The target was the DUF2171 domain-containing protein from Microvirga aerilata.

Target sequence: MHQLQDIHPNMDVFSSDNRRVGVVSQVMGSILLLNCETGNHLPTAIPLAWVVEVDGLVRLAKSGASLHWLTS

Starting nanobody binder, numbered sequentially along the chain: EVQLQESGGGLVQAGGSLRLSCAASGSFNQHIIQGWYRQAPGKQREVVAVIVESVIVQYVDSVKGRFTISRDNAKNTVYLQMNSLKPEDTAVYYCNVSRNQTFFMFEWGKGTLVTVSS

Predicted complex (target, then binder):
């Protein structure tokens, strides 16, 4: 588990396959709020448990590849 | 494609209750992440409540103890039970859902107005 204090607003969020999914808005308990790339930058929530790396950016355990197919 | 329909909004006196519903239809079968958000006049849309996998729930502090998010998987519907309503809860309430189980694609409803009179 990465330290929550290392997650800050405006950090880029990437999927496990290196797709940029959005930017951090805030951490709210066990939820990471982010402004999604494809959501008109409105805040949306994902489980904080999906985060596997925090090193200047946030990386998730979930792939973005099938998101590409759903949007086409 | 996903289509969302919010219902249950209206005018209510302070201290009253409303139950919002967000029925999802279309080409998706299950959602991992669902939430309720609200936007008051002149303000940015803010999170109200989130439910993940029908188990993990989180609320903004201002509604804890008053609002309850829940899901009926058989009806593909997410609910927001709002009790002890305050004038500050007046807003257009929007639901969103993930488009499928694995990803960050979300669909938004058109919104339902809740007005709480003092």
């Amino acid at each position: 588990m990465h330290q929550l204090q290392d997650i800050h607003p405006n950090m880029d969020v990437f999927s496990s396959d290196n797709r940029r999914v959005g930017v951090v808005s805030q951490v709210m308990g066990s939820i990471l709020l982010l402004n999604c790339e494809t959501g008109n930058h409105l805040p949306t929530a994902i489980p904080l448990a999906w985060v596997v790396e925090v090193d200047g950016l946030v990386r998730l355990a979930k792939s973005g590849a099938s998101l590409h197919w759903l949007t086409s | 494609e996903v289509q969302l329909q919010e219902s249950g909004g209206g005018l209510v006196q302070a201290g009253g209750s409303l139950r919002l519903s967000c029925a999802a239809s279309g080409s998706f079968n299950q959602h991992i992440i669902q939430g309720w958000y609200r936007q008051a006049p002149g303000k940015q849309r803010e999170v109200v409540a989130v439910i993940v996998e029908s188990v993990i729930v989180q609320y903004v502090d201002s509604v804890k103890g008053r609002f309850t998010i829940s899901r009926d998987n058989a009806k593909n519907t997410v609910y927001l039970q709002m009790n002890s309503l305050k004038p500050e809860d007046t807003a257009v309430y929007y639901c969103n859902v993930s488009r499928n189980q694995t990803f960050f694609m979300f669909e938004w409803g058109k919104g339902t107005l809740v007005t709480v009179s003092s």

All structures and binding outcomes described here were predicted from models of the complex rather than measured.

The first candidate changed Ser98 to Leu in the binder's CDR3, and predicted binding rose sharply. Serine had made no consistent contact, whereas leucine lay against target Pro47 and Trp50, probably giving this nonpolar patch a matching partner. The binder also repositioned, and its Phe104 gained a backbone hydrogen bond with target Ser66. Leu98 was carried forward.

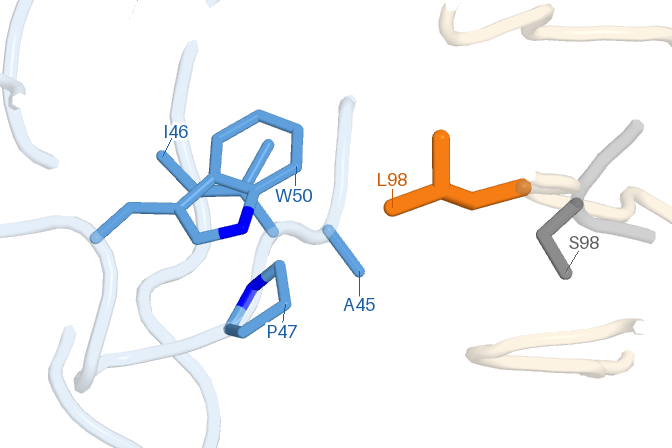
Ser98 to Leu near target Pro47 and Trp50, with the old binder overlaid on the new pose (old side chain gray, new orange, target residues blue). These views use one predicted model apiece and draw its polar contacts as dashes; the description keeps to bonds found in a majority of the models.

The next candidate combined Gln58 to Glu in CDR2 with Met105 to Tyr in CDR3, and was predicted to stabilize binding further. Glutamate kept glutamine's contact with target Met28, added Gly29, and hydrogen-bonded to the backbone and side chain of target Ser30, both natural donors for a carboxylate. Tyrosine met target His68, as methionine had. Neither mutation could be credited alone, and both were kept.

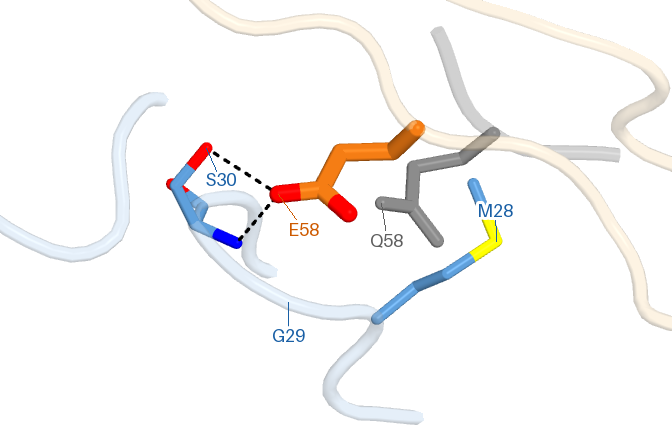
Gln58 to Glu beside target Met28, Gly29 and Ser30.

Relative to the best design so far, Ile32 to Phe in CDR1 with Tyr105 to Phe weakened the modeled association. Phe32 reached target Trp50 as well as Pro47, and Phe105 still met target His68, while binder Leu98 lost touch with target Ile46. These modest differences did not clearly explain the decline, and the pair was dropped.

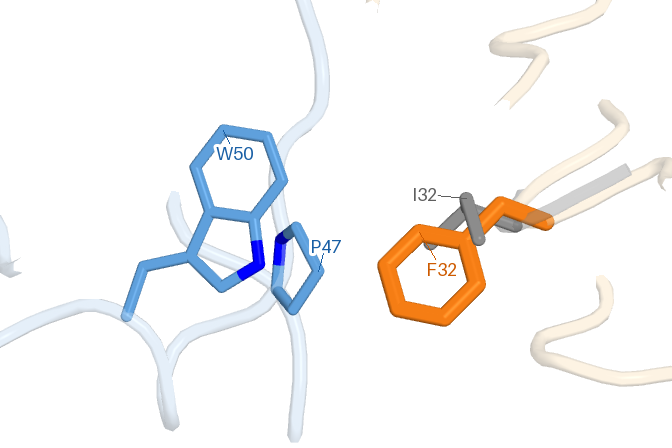
Ile32 to Phe beside target Pro47 and Trp50.

For Leu98 to Glu with Phe104 to Val, both in CDR3, the computed change in binding was a large decrease. Glutamate lost leucine's contacts with target Ile46 and Trp50, a surface likely inhospitable to charge. Valine preserved the backbone hydrogen bonds to target Ser66 and His68 and reached Trp69, but gave up side-chain contact with Lys62 and Ser66. Neither mutation was retained.

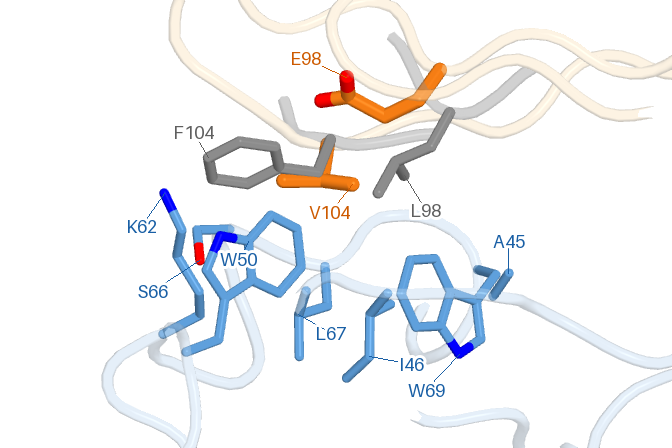
Leu98 to Glu and Phe104 to Val, with target residues including Ile46, Trp50 and Leu67.

Leu98 to Gln together with Phe103 to Leu in CDR3 made the nanobody bind much worse in the prediction. Glutamine only grazed target Thr44 and Ala45, and Leu103 left target Ala65, Ser66 and His68 for Val21. The pose moved, and binder Phe104 lost its backbone bond to target His68. Either mutation could have unseated the loop, and both were discarded.

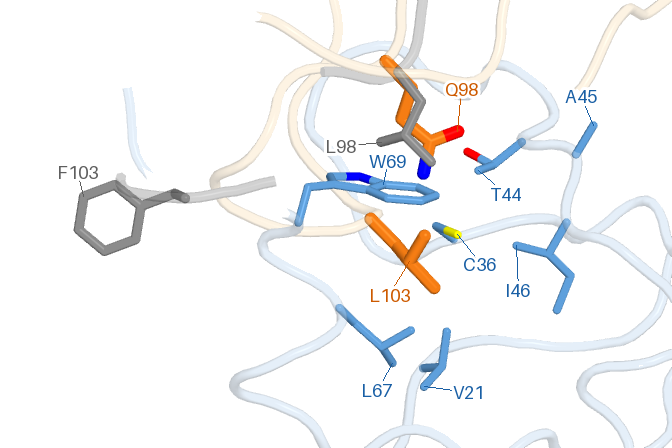
Leu98 to Gln and Phe103 to Leu near target Val21, Thr44 and Ala45, with the old binder overlaid on the new pose.

Checked in silico, Val50 to Arg in CDR2 with Phe106 to Gly in CDR3 looked like a major downgrade. Valine had rested on target Ile31, and phenylalanine on target Thr44, Ala45 and Trp69. The candidate could not be placed reliably, so its contacts were unknown. A long, charged residue beside a nonpolar strand and the loss of a ring were both plausible causes of its rejection.

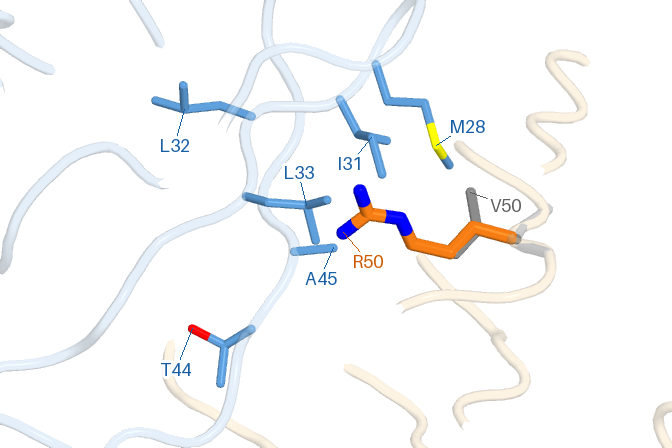
Val50 to Arg near target Met28, Ile31 and Leu33, with the variant overlaid on the earlier design's pose.

With Phe104 to Val and Phe106 to Asp on the binder, predicted binding fell far below that of the best design so far. Neither new residue held a stable contact, and the binder shifted. Removing both rings probably left CDR3 too little surface to grip target Trp50, Leu67 and Trp69. The pair was set aside.

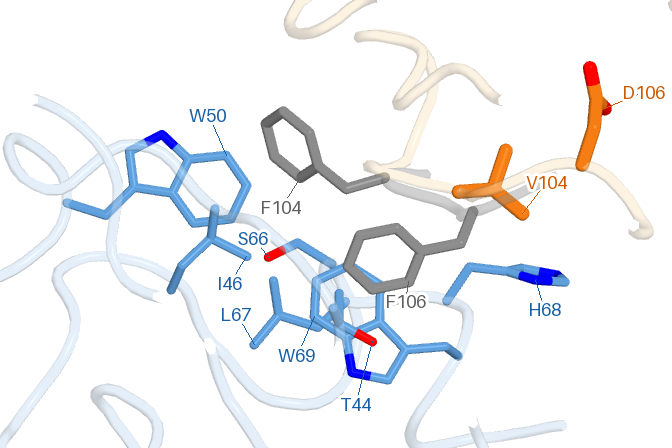
Phe104 to Val and Phe106 to Asp, with target residues including Thr44, Trp50, Leu67 and Trp69.

The candidate carrying Phe103 to Leu and Phe106 to Leu was computed to be strongly destabilizing for binding. In an altered pose, Leu103 took up target Trp50, which binder Phe104 lost along with target Lys62, and Leu106 found no lasting partner. Hydrophobicity alone seemed insufficient to preserve the loop's fit, and neither leucine was kept.

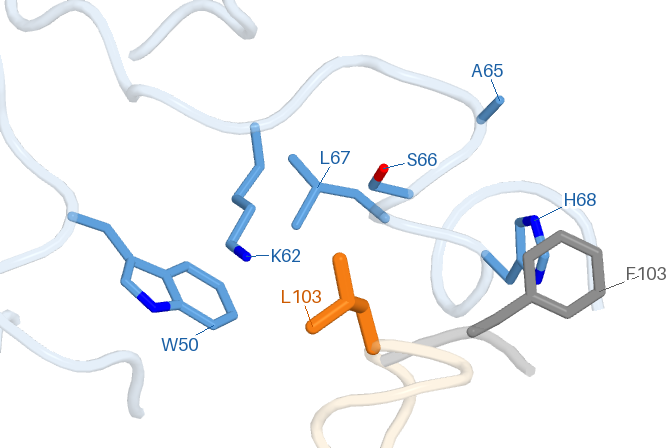
Phe103 to Leu near target Trp50, Ala65, Ser66 and His68.

Compared with the best design so far, Asn100 to Glu with Phe106 to Gln, both in CDR3, strengthened the predicted association. Position 100 had no persistent contact before or after. Glutamine remained against target Thr44 and Trp69 and added a hydrogen bond to Thr44, while binder Leu98 also reached target Trp69. An amide plausibly suited the threonine's hydroxyl, although a contribution from Glu100 could not be excluded. Both mutations were carried forward.

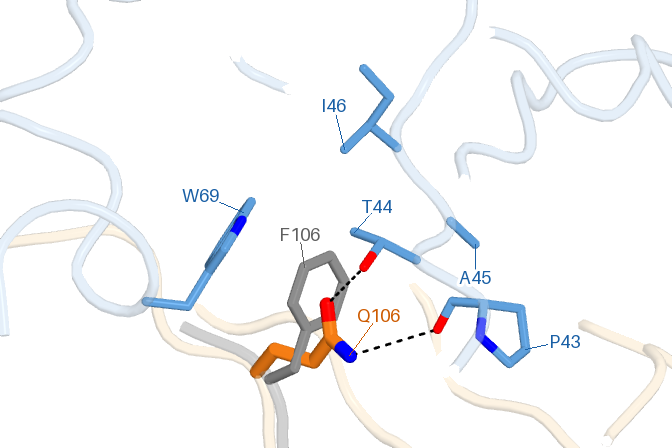
Phe106 to Gln beside target Thr44, Ala45 and Trp69.

Ile33 to Thr in CDR1 with Leu98 to Gly gave a steep decrease in modeled binding. Isoleucine had covered target Ala45, Ile46 and Pro47, but threonine merely brushed Ala45. Glycine lost all of leucine's contacts, and the pose changed. Shrinking both side chains probably left this nonpolar strand poorly covered, and the candidate was dropped.

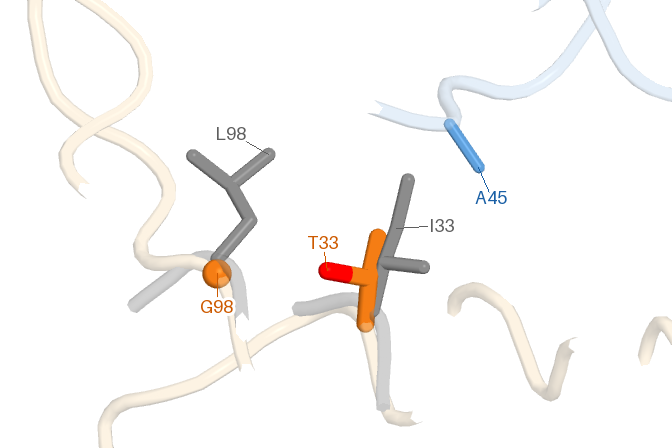
Ile33 to Thr and Leu98 to Gly near target Ala45, with the old binder overlaid on the new pose.

Phe104 to Val with Gln106 to Glu was expected to make the nanobody bind far worse. Glutamate hydrogen-bonded to both the side chain and backbone of target Thr44 but left Trp69. Valine still touched target Trp50 and Leu67, yet lost Lys62 and the backbone bond to His68. The extra bond at Thr44 apparently could not offset these losses, and neither mutation was adopted.

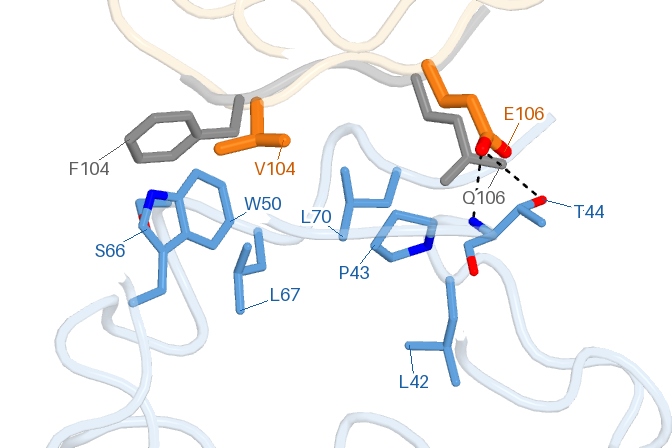
Phe104 to Val and Gln106 to Glu, with target residues including Pro43, Thr44, Trp50 and Leu67.

Modeled alone, Leu98 to Thr emerged as a substantial downgrade. Leucine had bridged target Ile46, Trp50 and Trp69, whereas threonine made only glancing contact with Ala45. The shorter, more polar side chain presumably could not fill this hydrophobic site, so leucine stayed.

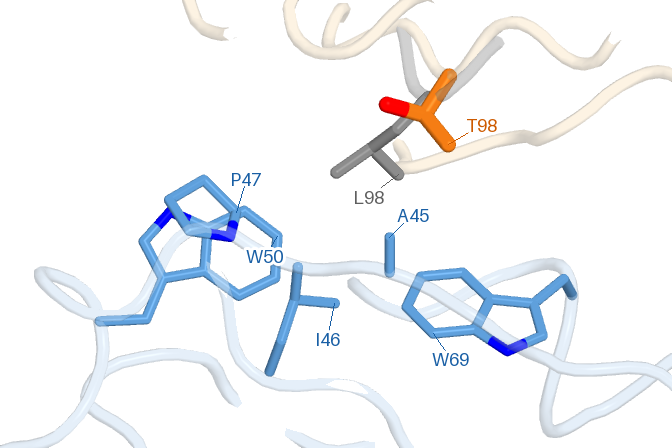
Leu98 to Thr near target Ile46, Trp50 and Trp69.

After Ile33 to Leu and Phe104 to Val, predicted binding was again well down. Leu33 kept target Ala45 and Ile46 but missed Pro47, and Val104 only skimmed target His68 and Trp69, without its backbone bonds. Binder Gln106 also lost target Thr44. The pair was rejected, and Val104 remained suspect, though it had never been tested alone.

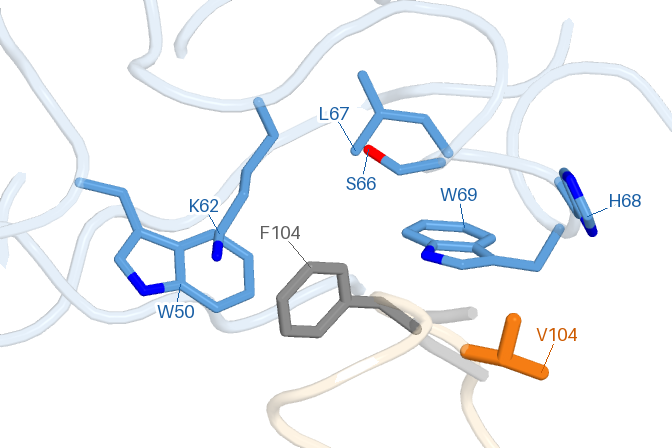
Phe104 to Val near target Trp50, Ser66, Leu67 and His68.

Leu98 to Tyr with Tyr105 to His was predicted to destabilize binding severely. Tyr98 reached target Trp50 and Trp69 but not Ile46, and His105 exchanged target His68 for a faint contact with Trp69. Binder Ile32 and Ile33 lost target Pro47 and Ala45, respectively. The larger residue at 98 may have pushed CDR1 away, but the two effects were not separated, and both mutations were discarded.

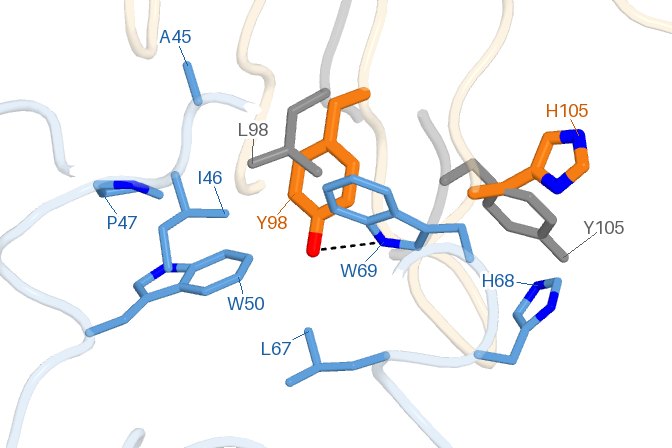
Leu98 to Tyr and Tyr105 to His, with target residues including Ile46, Trp50, His68 and Trp69.

Against the best design so far, Ile33 to Trp greatly weakened the computed association. Tryptophan kept isoleucine's contacts and added target Ile31, but binder Val52 lost that same residue, binder Leu98 lost target Ile46, and binder Trp108 lost target Pro43. The bulky ring probably crowded out other binder side chains, and isoleucine was retained.

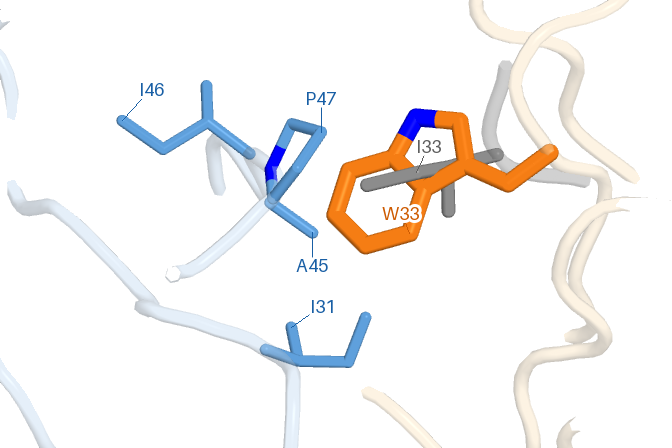
Ile33 to Trp beside target Ile31, Ala45, Ile46 and Pro47.

For Phe104 to Lys, the prediction was a pronounced decrease in binding. Phenylalanine had contacted target Trp50, Lys62, Ser66 and Leu67, while lysine scarcely reached Trp69 and formed neither backbone hydrogen bond. The binder moved, and its framework Tyr37 and Arg45 lost target Pro43. A positive charge likely fitted poorly among nonpolar groups and beside target Lys62, so phenylalanine stayed.

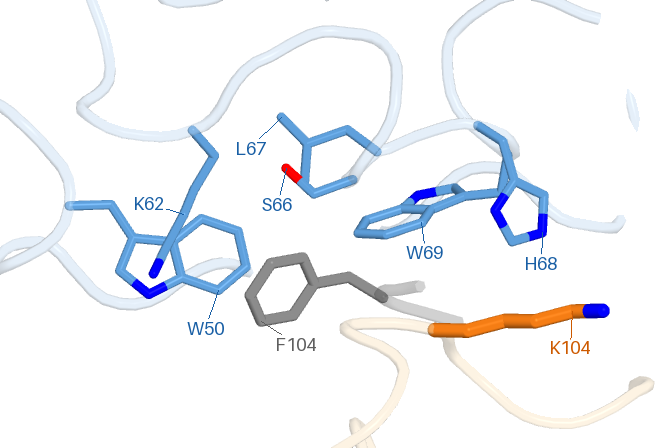
Phe104 to Lys near target Trp50, Lys62, Ser66 and Leu67.

Glu58 to Ser made the nanobody bind about as well as before in the model. Serine kept contact with target Met28 but lost Gly29 and the hydrogen bonds to Ser30. Those bonds therefore seemed dispensable, perhaps because water could replace them on this loop. With no clear gain, glutamate was kept.

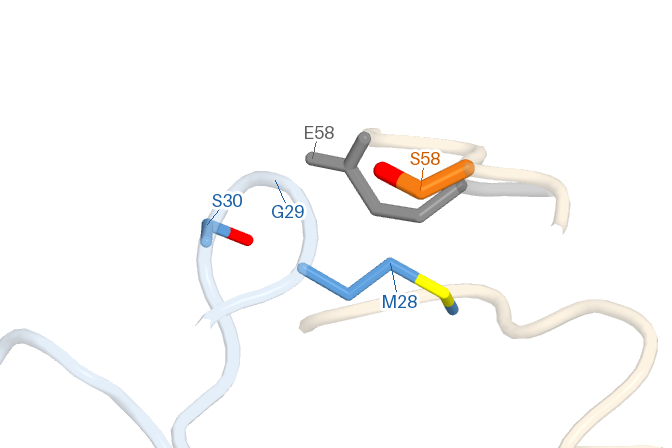
Glu58 to Ser beside target Met28, Gly29 and Ser30.

Examined in silico, Phe104 to His appeared to be a serious downgrade. Histidine touched only target His68 and lacked both backbone bonds. As the pose rearranged, binder Phe103 took over target Trp50 and Lys62, and binder Gln106 lost its bond to target Thr44. A smaller, polar ring apparently could not stand in for phenylalanine, and the mutation was dropped.

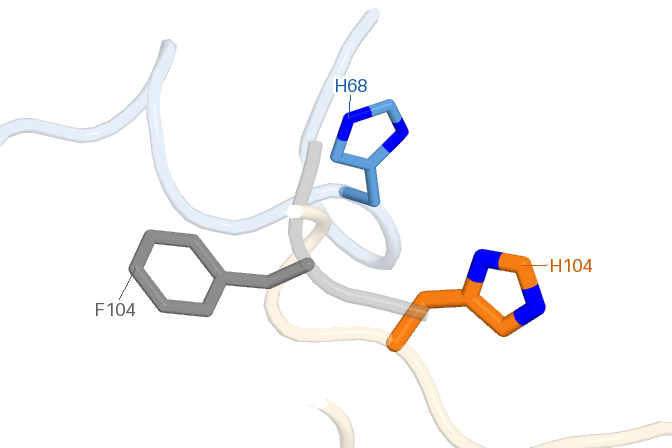
Phe104 to His beside target His68, with the old binder overlaid on the new pose.

The best design overall carried Gln58 to Glu, Ser98 to Leu, Asn100 to Glu, Met105 to Tyr and Phe106 to Gln. It was predicted to bind far better than the starting nanobody, with a confidently modeled interface.

Final sequence: EVQLQESGGGLVQAGGSLRLSCAASGSFNQHIIQGWYRQAPGKQREVVAVIVESVIVEYVDSVKGRFTISRDNAKNTVYLQMNSLKPEDTAVYYCNVLREQTFFYQEWGKGTLVTVSS

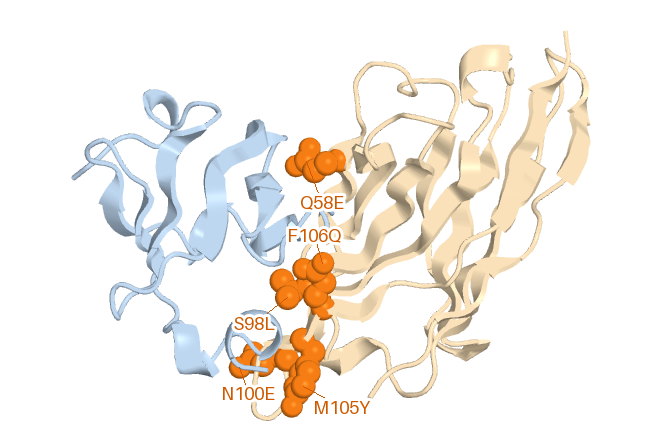
The whole final complex, with the target pale blue, the binder pale orange and the side chains that differ from the start as orange spheres.

For this target, the predictions favored a closely fitted hydrophobic center at three binder positions. Position 98 called for a medium aliphatic side chain, leucine, against target Ile46, Trp50 and Trp69. Position 104 called for a nonpolar ring, phenylalanine, against target Trp50 and Leu67, with its backbone bonded to target Ser66 and His68. Position 33 did best with isoleucine along target Ala45 to Pro47.

Around that center, the favored design placed Phe103 and Tyr105 by target His68, Gln106 at target Thr44, and Ile32 and Val50 on target Pro47 and Ile31, although these positions were varied only in pairs. Binder framework residues Tyr37, Arg45 and Trp108 covered target Leu42 and Pro43, and position 58 accepted either glutamate or serine. The predictions argued against short or polar residues at 98, charged or smaller ones at 104, and added bulk at 33, even when that bulk made new contacts.